A nanobody against Hfq, mutation by mutation

The starting design is a nanobody that sits across a helix and the C-terminal stretch of its target, the RNA-binding protein Hfq from an unclassified Hydrogenobaculum. Binding has not been measured; every structure and outcome here comes from a prediction model.

Target: MTENLQDKILEDAKEKGIEVVIYLTRGNRIVGKVLDQDKYTVLLKSESGTNLIYKHAISTVVIEEASEN

Starting design: DVQLVESGGGSVQAGGSLRLSCAASGRTSGIILAAWFRQAPGKEREFVVAIDWKDGTPSYADSVKGRFTISVDNAKDTVYLQMNSLKPEDTAVYYCAAVVADQERNKLLLYWGLGTQVTVSS

In silico complex, binder last:
């Protein structure tokens, strides 16, 4: 049974107003703030403009490790 | 920054139960998600369960669904993992992790605890 972690992370990033780093399945890297999302898409504001990204095209949402011991 | 301290690990027989705790301290206001991962000897760290910090909605790995229950107490900034019907294959070091939407650094950051050992004997 698949849980919807992607949607939760994107919604929380939107609420906190922080940037996300997304890799598409073709390898493209997009950096921006989540403006909104629905079941199938996410609307991302990047330096190059606003992108409507289909969730099935997302390979990775980057979460950077905060510190290493 | 966020510090995570796990507790509640130990040794039990197969079929037994344990309850793990993970206390978060520091700049906890940015936490958006908490999770448990585990690492058995010679294996890579694997996902066990995550919980939305605010609304409490969980997401379980298939291998633990129905046996493990995660919950969060926002008043204490503490996440719990109730582990029932334990199996020898659940033997691992269990790590608490937190995803922080860090507004100062403008990014998603992952913090790890030091881990707590769970050993399940057949």
């Amino acid at each position: 049974m698949t849980e919807n972690l992607q949607d939760k992370i994107l919604e929380d990033a939107k609420e906190k107003g922080i940037e996300v780093v997304i890799y598409l399945t073709r390898g493209n890297r997009i950096v921006g703030k989540v403006l909104d999302q629905d079941k199938y898409t996410v609307l991302l504001k990047s330096e190059s403009g606003t992108n409507l990204i289909y969730k099935h095209a997302i390979s990775t949402v980057v979460i950077e490790e905060a510190s290493e011991n | 920054d966020v510090q995570l301290v796990e507790s509640g690990g130990g040794s039990v027989q197969a079929g037994g139960s344990l309850r793990l705790s993970c206390a978060a301290s520091g700049r906890t206001s940015g936490i958006i998600l908490a999770a448990w991962f585990r690492q058995a000897p010679g294996k890579e760290r694997e996902f066990v369960v995550a919980i939305d910090w605010k609304d409490g909605t969980p997401s379980y790995a298939d291998s633990v669904k129905g046996r493990f229950t995660i919950s969060v107490d926002n008043a204490k900034d503490t996440v719990y993992l109730q582990m029932n019907s334990l199996k020898p294959e659940d033997t691992a070091v269990y790590y608490c992790a937190a995803v922080v939407a860090d507004q100062e650094r403008n990014k998603l950051l992952l913090y790890w605890g030091l881990g707590t050992q769970v050993t399940v004997s057949s």

Numbering runs sequentially along each chain, without an antibody scheme. The binder's CDR1 and CDR2 loops meet the target helix at Leu5, Lys8, Asp12 and Lys16. CDR3 covers target Ile18 and Ile63 and runs alongside Glu64, Glu65 and Ala66, where the two backbones form hydrogen bonds. All mutations are in the binder, and each candidate is compared with its parent, the best design so far.

Problem: Leu109 rests against target Glu64, and Tyr111 against target Ala66. What does Leu109→Ile/Tyr111→His do?

Solution: The model finds this candidate less likely to bind and cannot place it reliably. A branch closer to the backbone and a smaller, more polar ring may both fit this stretch poorly.

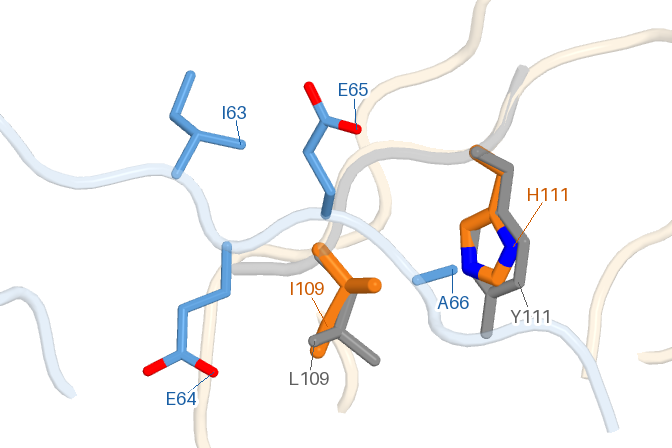
Leu109→Ile/Tyr111→His beside target Glu64 and Ala66, with old side chains in gray, new ones in orange and target residues in blue. These views use one predicted model apiece and draw its polar contacts as dashes; a bond that most other predictions lack is treated as absent in the text.

Problem: Ala50 grazes target Leu5, while Gln103 hydrogen-bonds to the backbone of target Lys16. How does Ala50→Trp/Gln103→Tyr fare?

Solution: Binding is less likely, by the model. Trp50 lies against target Leu5 and Lys8, Tyr103 meets target Ile18, and binder Asn106 gains a hydrogen bond to target Glu19. These additions may not repay the loss of the glutamine's hydrogen bond.

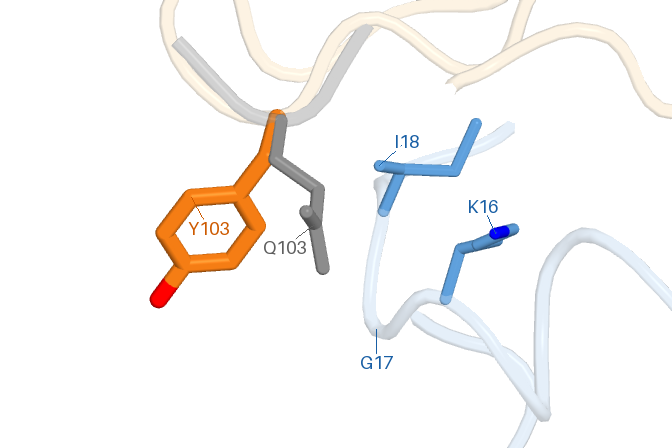
Gln103→Tyr with target Lys16, Gly17 and Ile18.

Problem: In CDR1, Ile32 contacts target Asp12 and Leu33 contacts target Leu5. What if they trade side chains, as Ile32→Leu/Leu33→Ile?

Solution: The predicted chance of binding falls sharply, and no dependable pose emerges. Size and hydrophobicity are preserved, so side-chain shape probably matters at one or both positions.

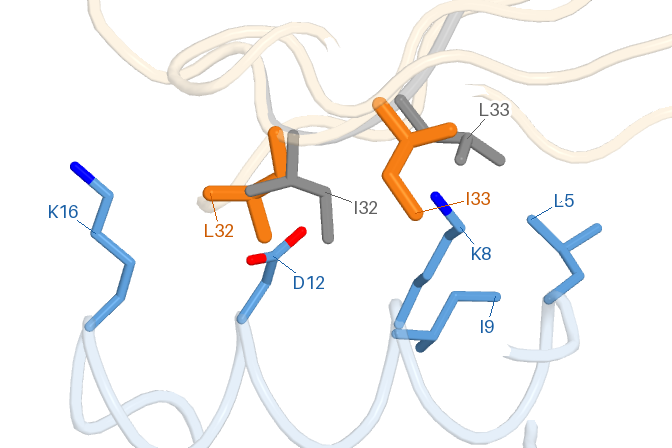
Ile32→Leu/Leu33→Ile with target Leu5, Ile9 and Asp12.

Problem: Leu33 touches target Leu5, and Asp52 sits near the like charge of target Asp12. What follows from Leu33→Ser/Asp52→Glu?

Solution: This candidate is far less likely to bind, according to the model, and its placement is uncertain. Serine gives up hydrophobic surface while glutamate keeps the negative charge, which may mean lost packing with no relief from repulsion.

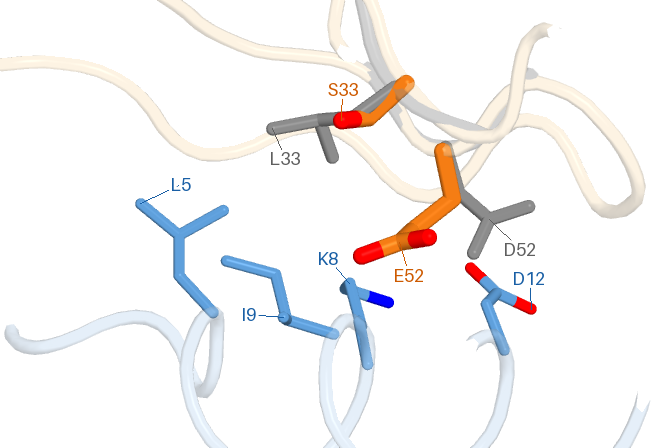
Leu33→Ser/Asp52→Glu laid onto the parent's pose, near target Leu5 and Asp12.

Problem: With Asp52 near target Asp12 and Tyr111 on target Ala66, what comes of Asp52→Glu/Tyr111→Trp?

Solution: The model rates it about as likely to bind as the parent, which stays. Glu52 reaches target Lys8 but remains close to Asp12, and Trp111 keeps the contact with target Ala66. Since glutamate is tolerated here, Ser33 is the likelier cause of the previous loss.

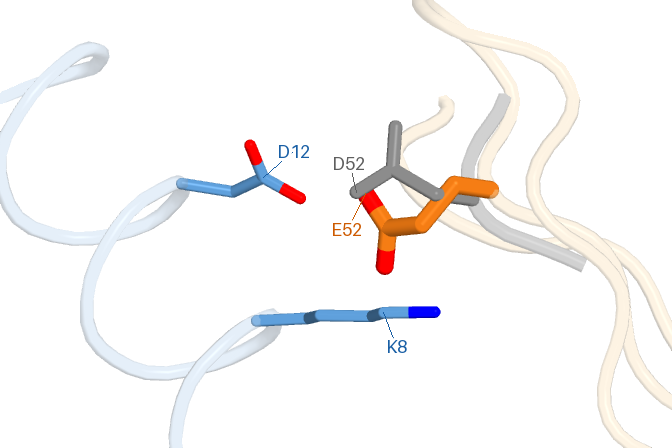
Asp52→Glu with target Lys8 and Asp12.

Problem: Leu33 leans on target Leu5, and Gln103 bonds to the backbone of target Lys16. What happens with Leu33→Pro/Gln103→Val?

Solution: Binding becomes much less likely in the model, which settles on no clear arrangement. Proline may bend CDR1, and valine's side chain cannot form a hydrogen bond; either could be responsible.

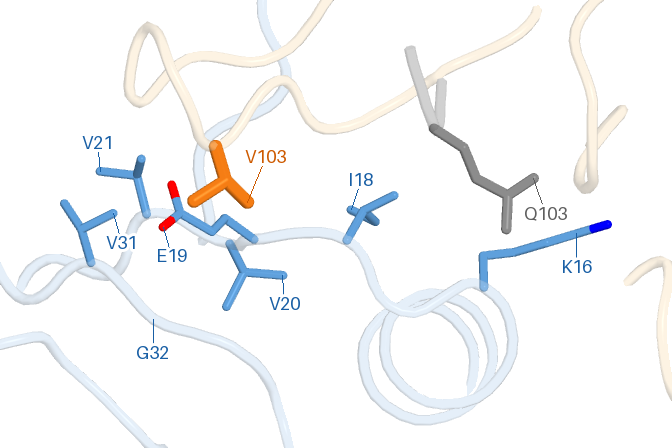
Gln103→Val laid onto the parent's pose, near target Lys16, Ile18 and Glu19.

Problem: Ile32 touches target Asp12, and Asp52 lies close to that same acid. How does Ile32→Asn/Asp52→Asn compare?

Solution: By the model it is far less likely to bind, with no reliable pose. Neutralizing position 52 should ease repulsion, so suspicion falls on the loss of hydrophobic Ile32, though the two effects are not separated.

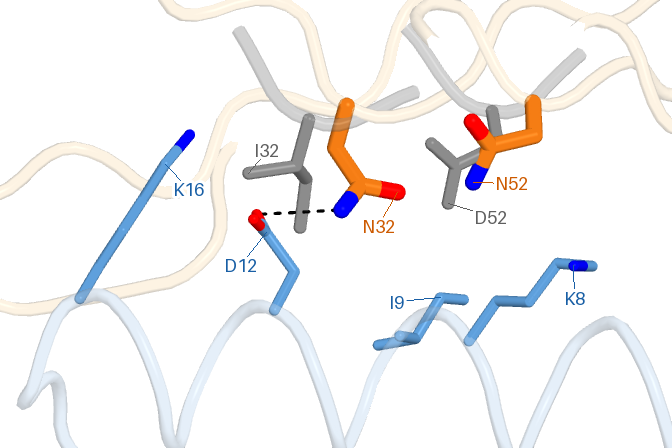
Ile32→Asn/Asp52→Asn with target Lys8, Ile9 and Asp12.

Problem: The backbone of Ser29 hydrogen-bonds to target Lys16, and Ala101 nestles against target Lys16 and Ile18. What is the effect of Ser29→Asn/Ala101→Phe?

Solution: The modelled likelihood of binding drops steeply, and the complex is poorly defined. A backbone bond could survive the change at 29, so a plausible explanation is that phenylalanine overfills the space at 101.

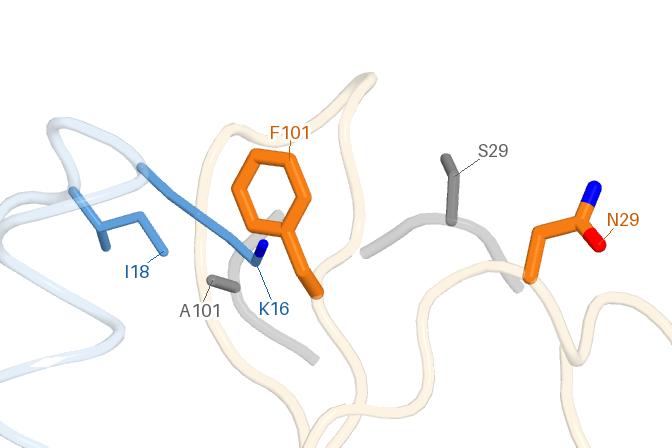
Ser29→Asn/Ala101→Phe with target Lys16 and Ile18.

Problem: Thr57 contacts target Lys8, and Lys107 forms a salt bridge with target Glu64. Where does Thr57→Tyr/Lys107→Asn lead?

Solution: It gives a candidate the model considers much less likely to bind and cannot position with confidence. Asparagine lacks the charge for a salt bridge, and tyrosine may crowd the target helix.

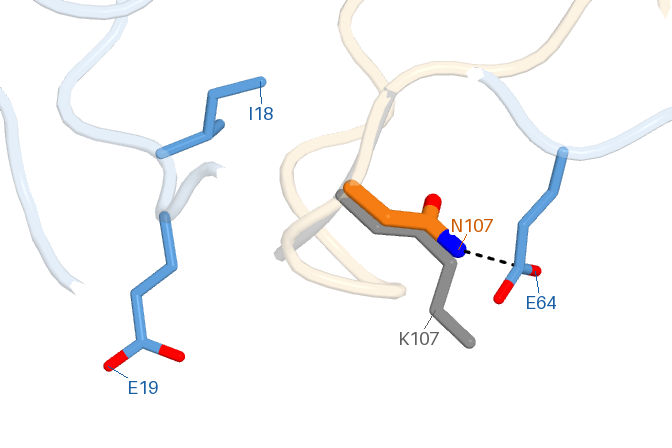
Lys107→Asn with target Ile18, Glu19 and Glu64.

Problem: Ser59 touches target Leu5, while Asn106 lies against target Glu19 and hydrogen-bonds to its backbone. What about Ser59→Ala/Asn106→Pro?

Solution: Binding is predicted to be far less likely, and the pose is unresolved. Proline removes the hydrogen-bonding amide and restricts the backbone, possibly reshaping CDR3. The missing hydroxyl at 59 may contribute too.

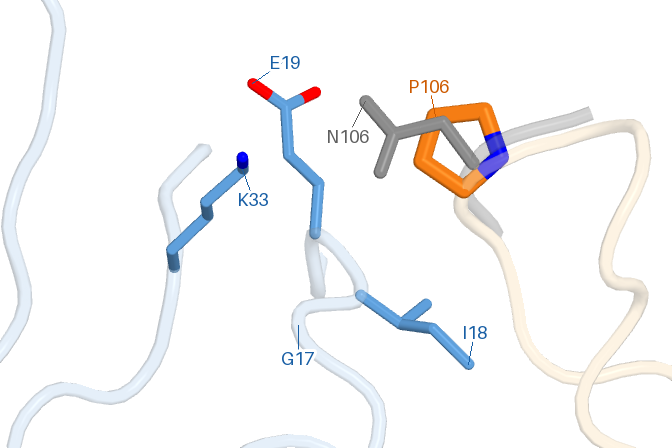
Asn106→Pro with target Gly17, Ile18 and Glu19.

Problem: Pro58 makes no consistent target contact, and Tyr111 rests on target Ala66. How does the model treat Pro58→Gln/Tyr111→Ile?

Solution: It judges binding much less likely and offers no trustworthy pose. Alongside the histidine and tryptophan candidates, this suggests that position 111 prefers a large aromatic ring, although each carries a second mutation.

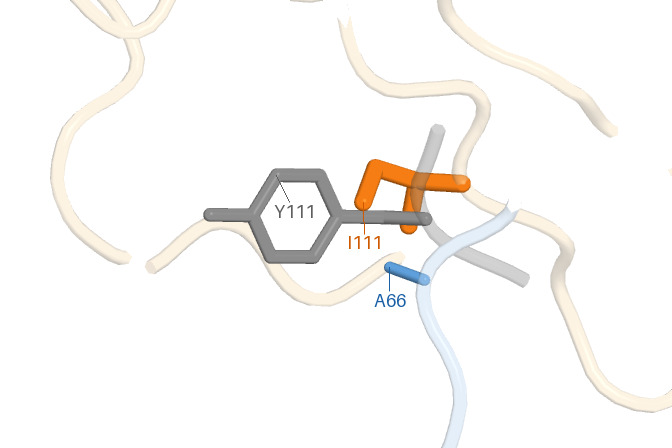
Tyr111→Ile with target Ala66.

Problem: Leu108 sits on target Ile18 and Ile63 and pairs its backbone with target Glu64, which Leu109 also touches. What does Leu108→Glu/Leu109→Pro bring?

Solution: The computed chance of binding is far lower, with no settled placement. Glutamate would put a charge on a hydrophobic patch, and proline could distort the backbone pairing.

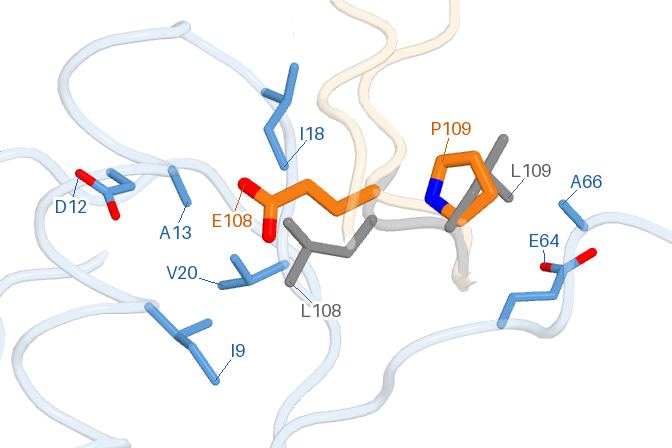
Leu108→Glu/Leu109→Pro laid onto the parent's pose, near target Ile9, Ile18 and Glu64.

Problem: Asp52 is close to target Asp12, while Pro58 has no regular partner on the target. What happens with Asp52→Val/Pro58→Asn?

Solution: This candidate is more likely to bind, by the model, and becomes the parent. Val52 rests against target Lys8, Asn58 still has no regular partner, and binder Ile32, Leu33 and Leu108 all gain contact with target Ile9. Replacing a repelled acid with a compact hydrophobic group may let the helix settle closer, though removing the proline could also help.

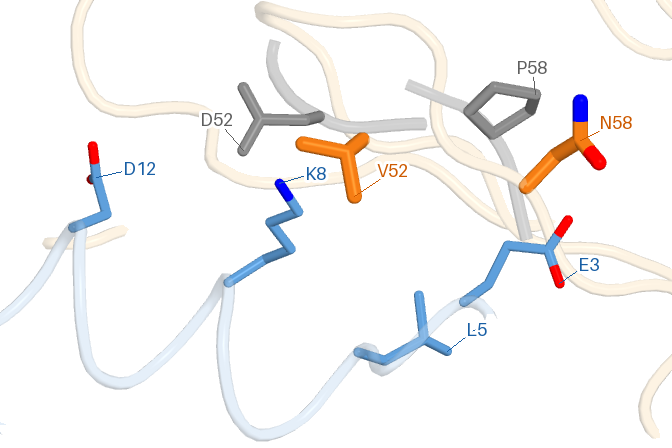
Asp52→Val/Pro58→Asn with target Leu5, Lys8 and Asp12.

Problem: In the new parent, Gly30 skims target Asp12 and Lys16, and Tyr111 contacts target Ala66. How does Gly30→Asp/Tyr111→Ser fare?

Solution: The model makes binding less likely. Asp30 only brushes target Lys16 and Ser111 hardly reaches target Ala66, although binder Ser29 regains its backbone bond to target Lys16. Lost aromatic packing, or a new acid near target Asp12, may explain the decline.

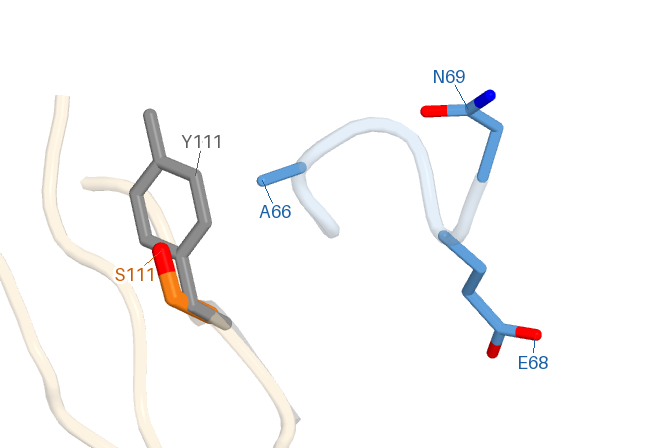
Tyr111→Ser with target Ala66, Glu68 and Asn69.

Problem: Gly30 lightly touches target Asp12 and Lys16. Leu110 lies against target Glu65 and makes backbone hydrogen bonds with target Glu64 and Ala66. What comes of Gly30→Ser/Leu110→Arg?

Solution: Binding is more likely in the model, so both mutations join Val52 and Asn58 in the parent. Arg110 keeps the backbone bonds and adds a salt bridge to target Glu65, while Ser30 just grazes target Lys16. Pairing charges on this acidic stretch is the probable benefit, but neither mutation is tested alone.

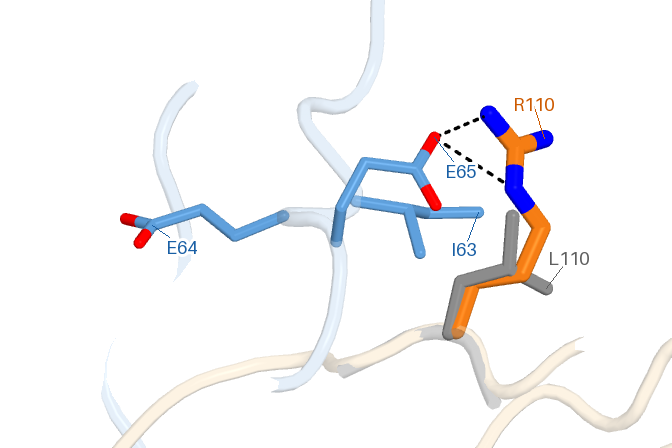
Leu110→Arg with target Ile63, Glu64 and Glu65.

Problem: Leu108 now contacts target Ile9, Ile18 and Ile63, Arg110 bridges to target Glu65, and both bond to the target backbone. What does Leu108→Arg/Arg110→Gly do?

Solution: It leaves the design far less likely to bind, by the model, and without a convincing pose. Burying a charge among three isoleucines is probably costly, and glycine both removes the bridging side chain and loosens the backbone.

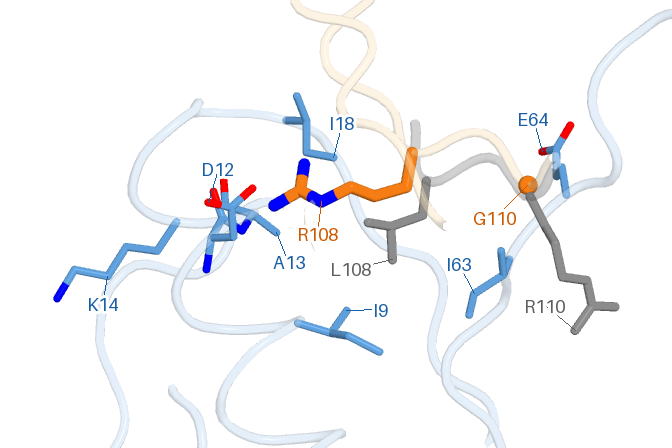
Leu108→Arg/Arg110→Gly laid onto the parent's pose, near target Ile9, Ile18 and Ile63.

Problem: Gln103 bonds to the backbone of target Lys16 and lies against Lys16 and Ile18, while Lys107 forms a salt bridge with target Glu64. How does Gln103→Tyr/Lys107→Gln compare?

Solution: The prediction is that binding becomes much less likely. Tyr103 makes only glancing contact, and Gln107 touches target Glu64 without pairing charges. Losing the hydrogen bond and the salt bridge together is a reasonable explanation, consistent with earlier candidates at both positions.

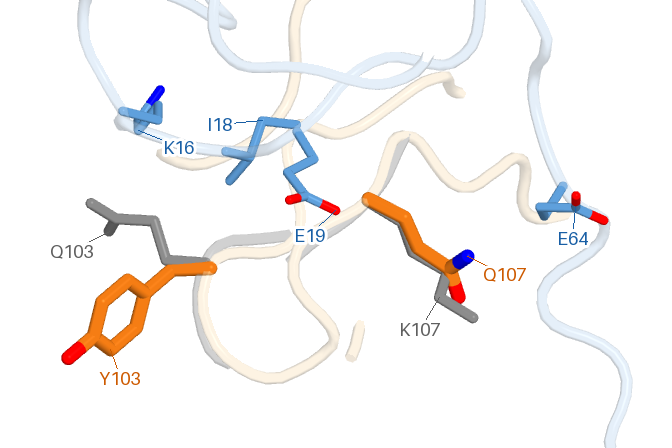
Gln103→Tyr/Lys107→Gln with target Lys16, Ile18 and Glu64.

Problem: Asp102 brushes target Ile18, and Gln103 contacts target Ile18 and Lys16, bonding to the latter's backbone. What follows from Asp102→Ser/Gln103→Asp?

Solution: The candidate is modelled as less likely to bind. Ser102 stays marginal, and Asp103 scarcely meets either target residue. Aspartate is shorter than glutamine and lacks its hydrogen-bond donor, which probably accounts for the missing bond.

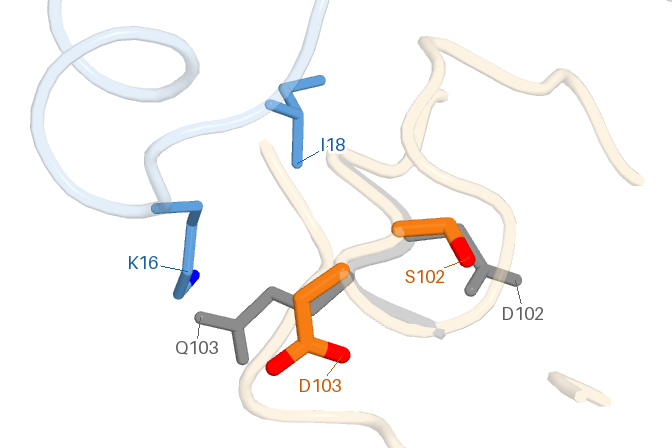
Asp102→Ser/Gln103→Asp with target Lys16 and Ile18.

Problem: Asp102 sits at the edge of target Ile18, and Arg110 pairs with target Glu65 while bonding to the neighbouring backbone. What is the effect of Asp102→Leu/Arg110→Glu?

Solution: The model finds binding far less likely and gives no firm placement. Glu110 would face target Glu64 and Glu65, so repulsion is a likely cause, though Leu102 may play a part.

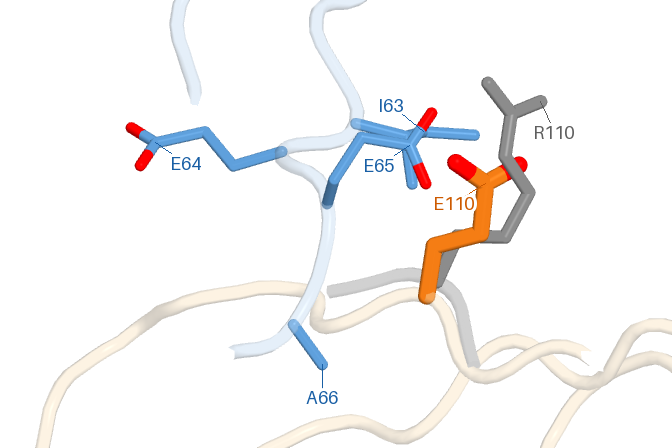
Arg110→Glu laid onto the parent's pose, near target Glu64, Glu65 and Ala66.

The best design overall carries Gly30→Ser/Asp52→Val/Pro58→Asn/Leu110→Arg. By the model it is far more likely to bind than the starting design, and its interface is predicted with moderate confidence.

Final design: DVQLVESGGGSVQAGGSLRLSCAASGRTSSIILAAWFRQAPGKEREFVVAIVWKDGTNSYADSVKGRFTISVDNAKDTVYLQMNSLKPEDTAVYYCAAVVADQERNKLLRYWGLGTQVTVSS

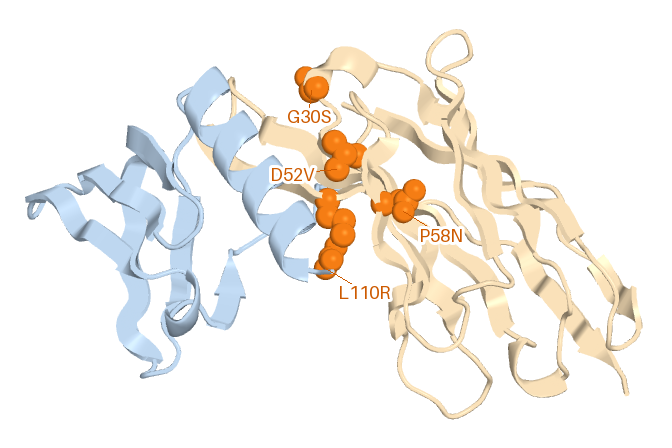
The whole final complex, with the target in pale blue, the binder in pale orange and the side chains that differ from the start as orange spheres.

The predictions favor a CDR3 that pairs its backbone with target Glu64 and Ala66 and meets the acids there with positive charges: Lys107 for target Glu64 and Arg110 for target Glu65. Between them, hydrophobic Leu108 covers target Ile9, Ile18 and Ile63. The favored binder also keeps a small residue at 101, amides at 103 and 106 that bond to the target backbone, and a large aromatic ring at 111.

Along the target helix, the predictions favor keeping binder Ile32 and Leu33 and placing a compact nonpolar residue at 52. In the final model, binder Lys54 also pairs with target Asp12 and Glu15, and binder Asp55 with target Lys8, though neither position is probed by mutation. Because mutations come in pairs, each preference is an inference. On that evidence, the binder changes to avoid are acids at 52 or 110, charge at 108, polar residues at 32 or 33, bulk at 101, and proline at 33, 106 or 109.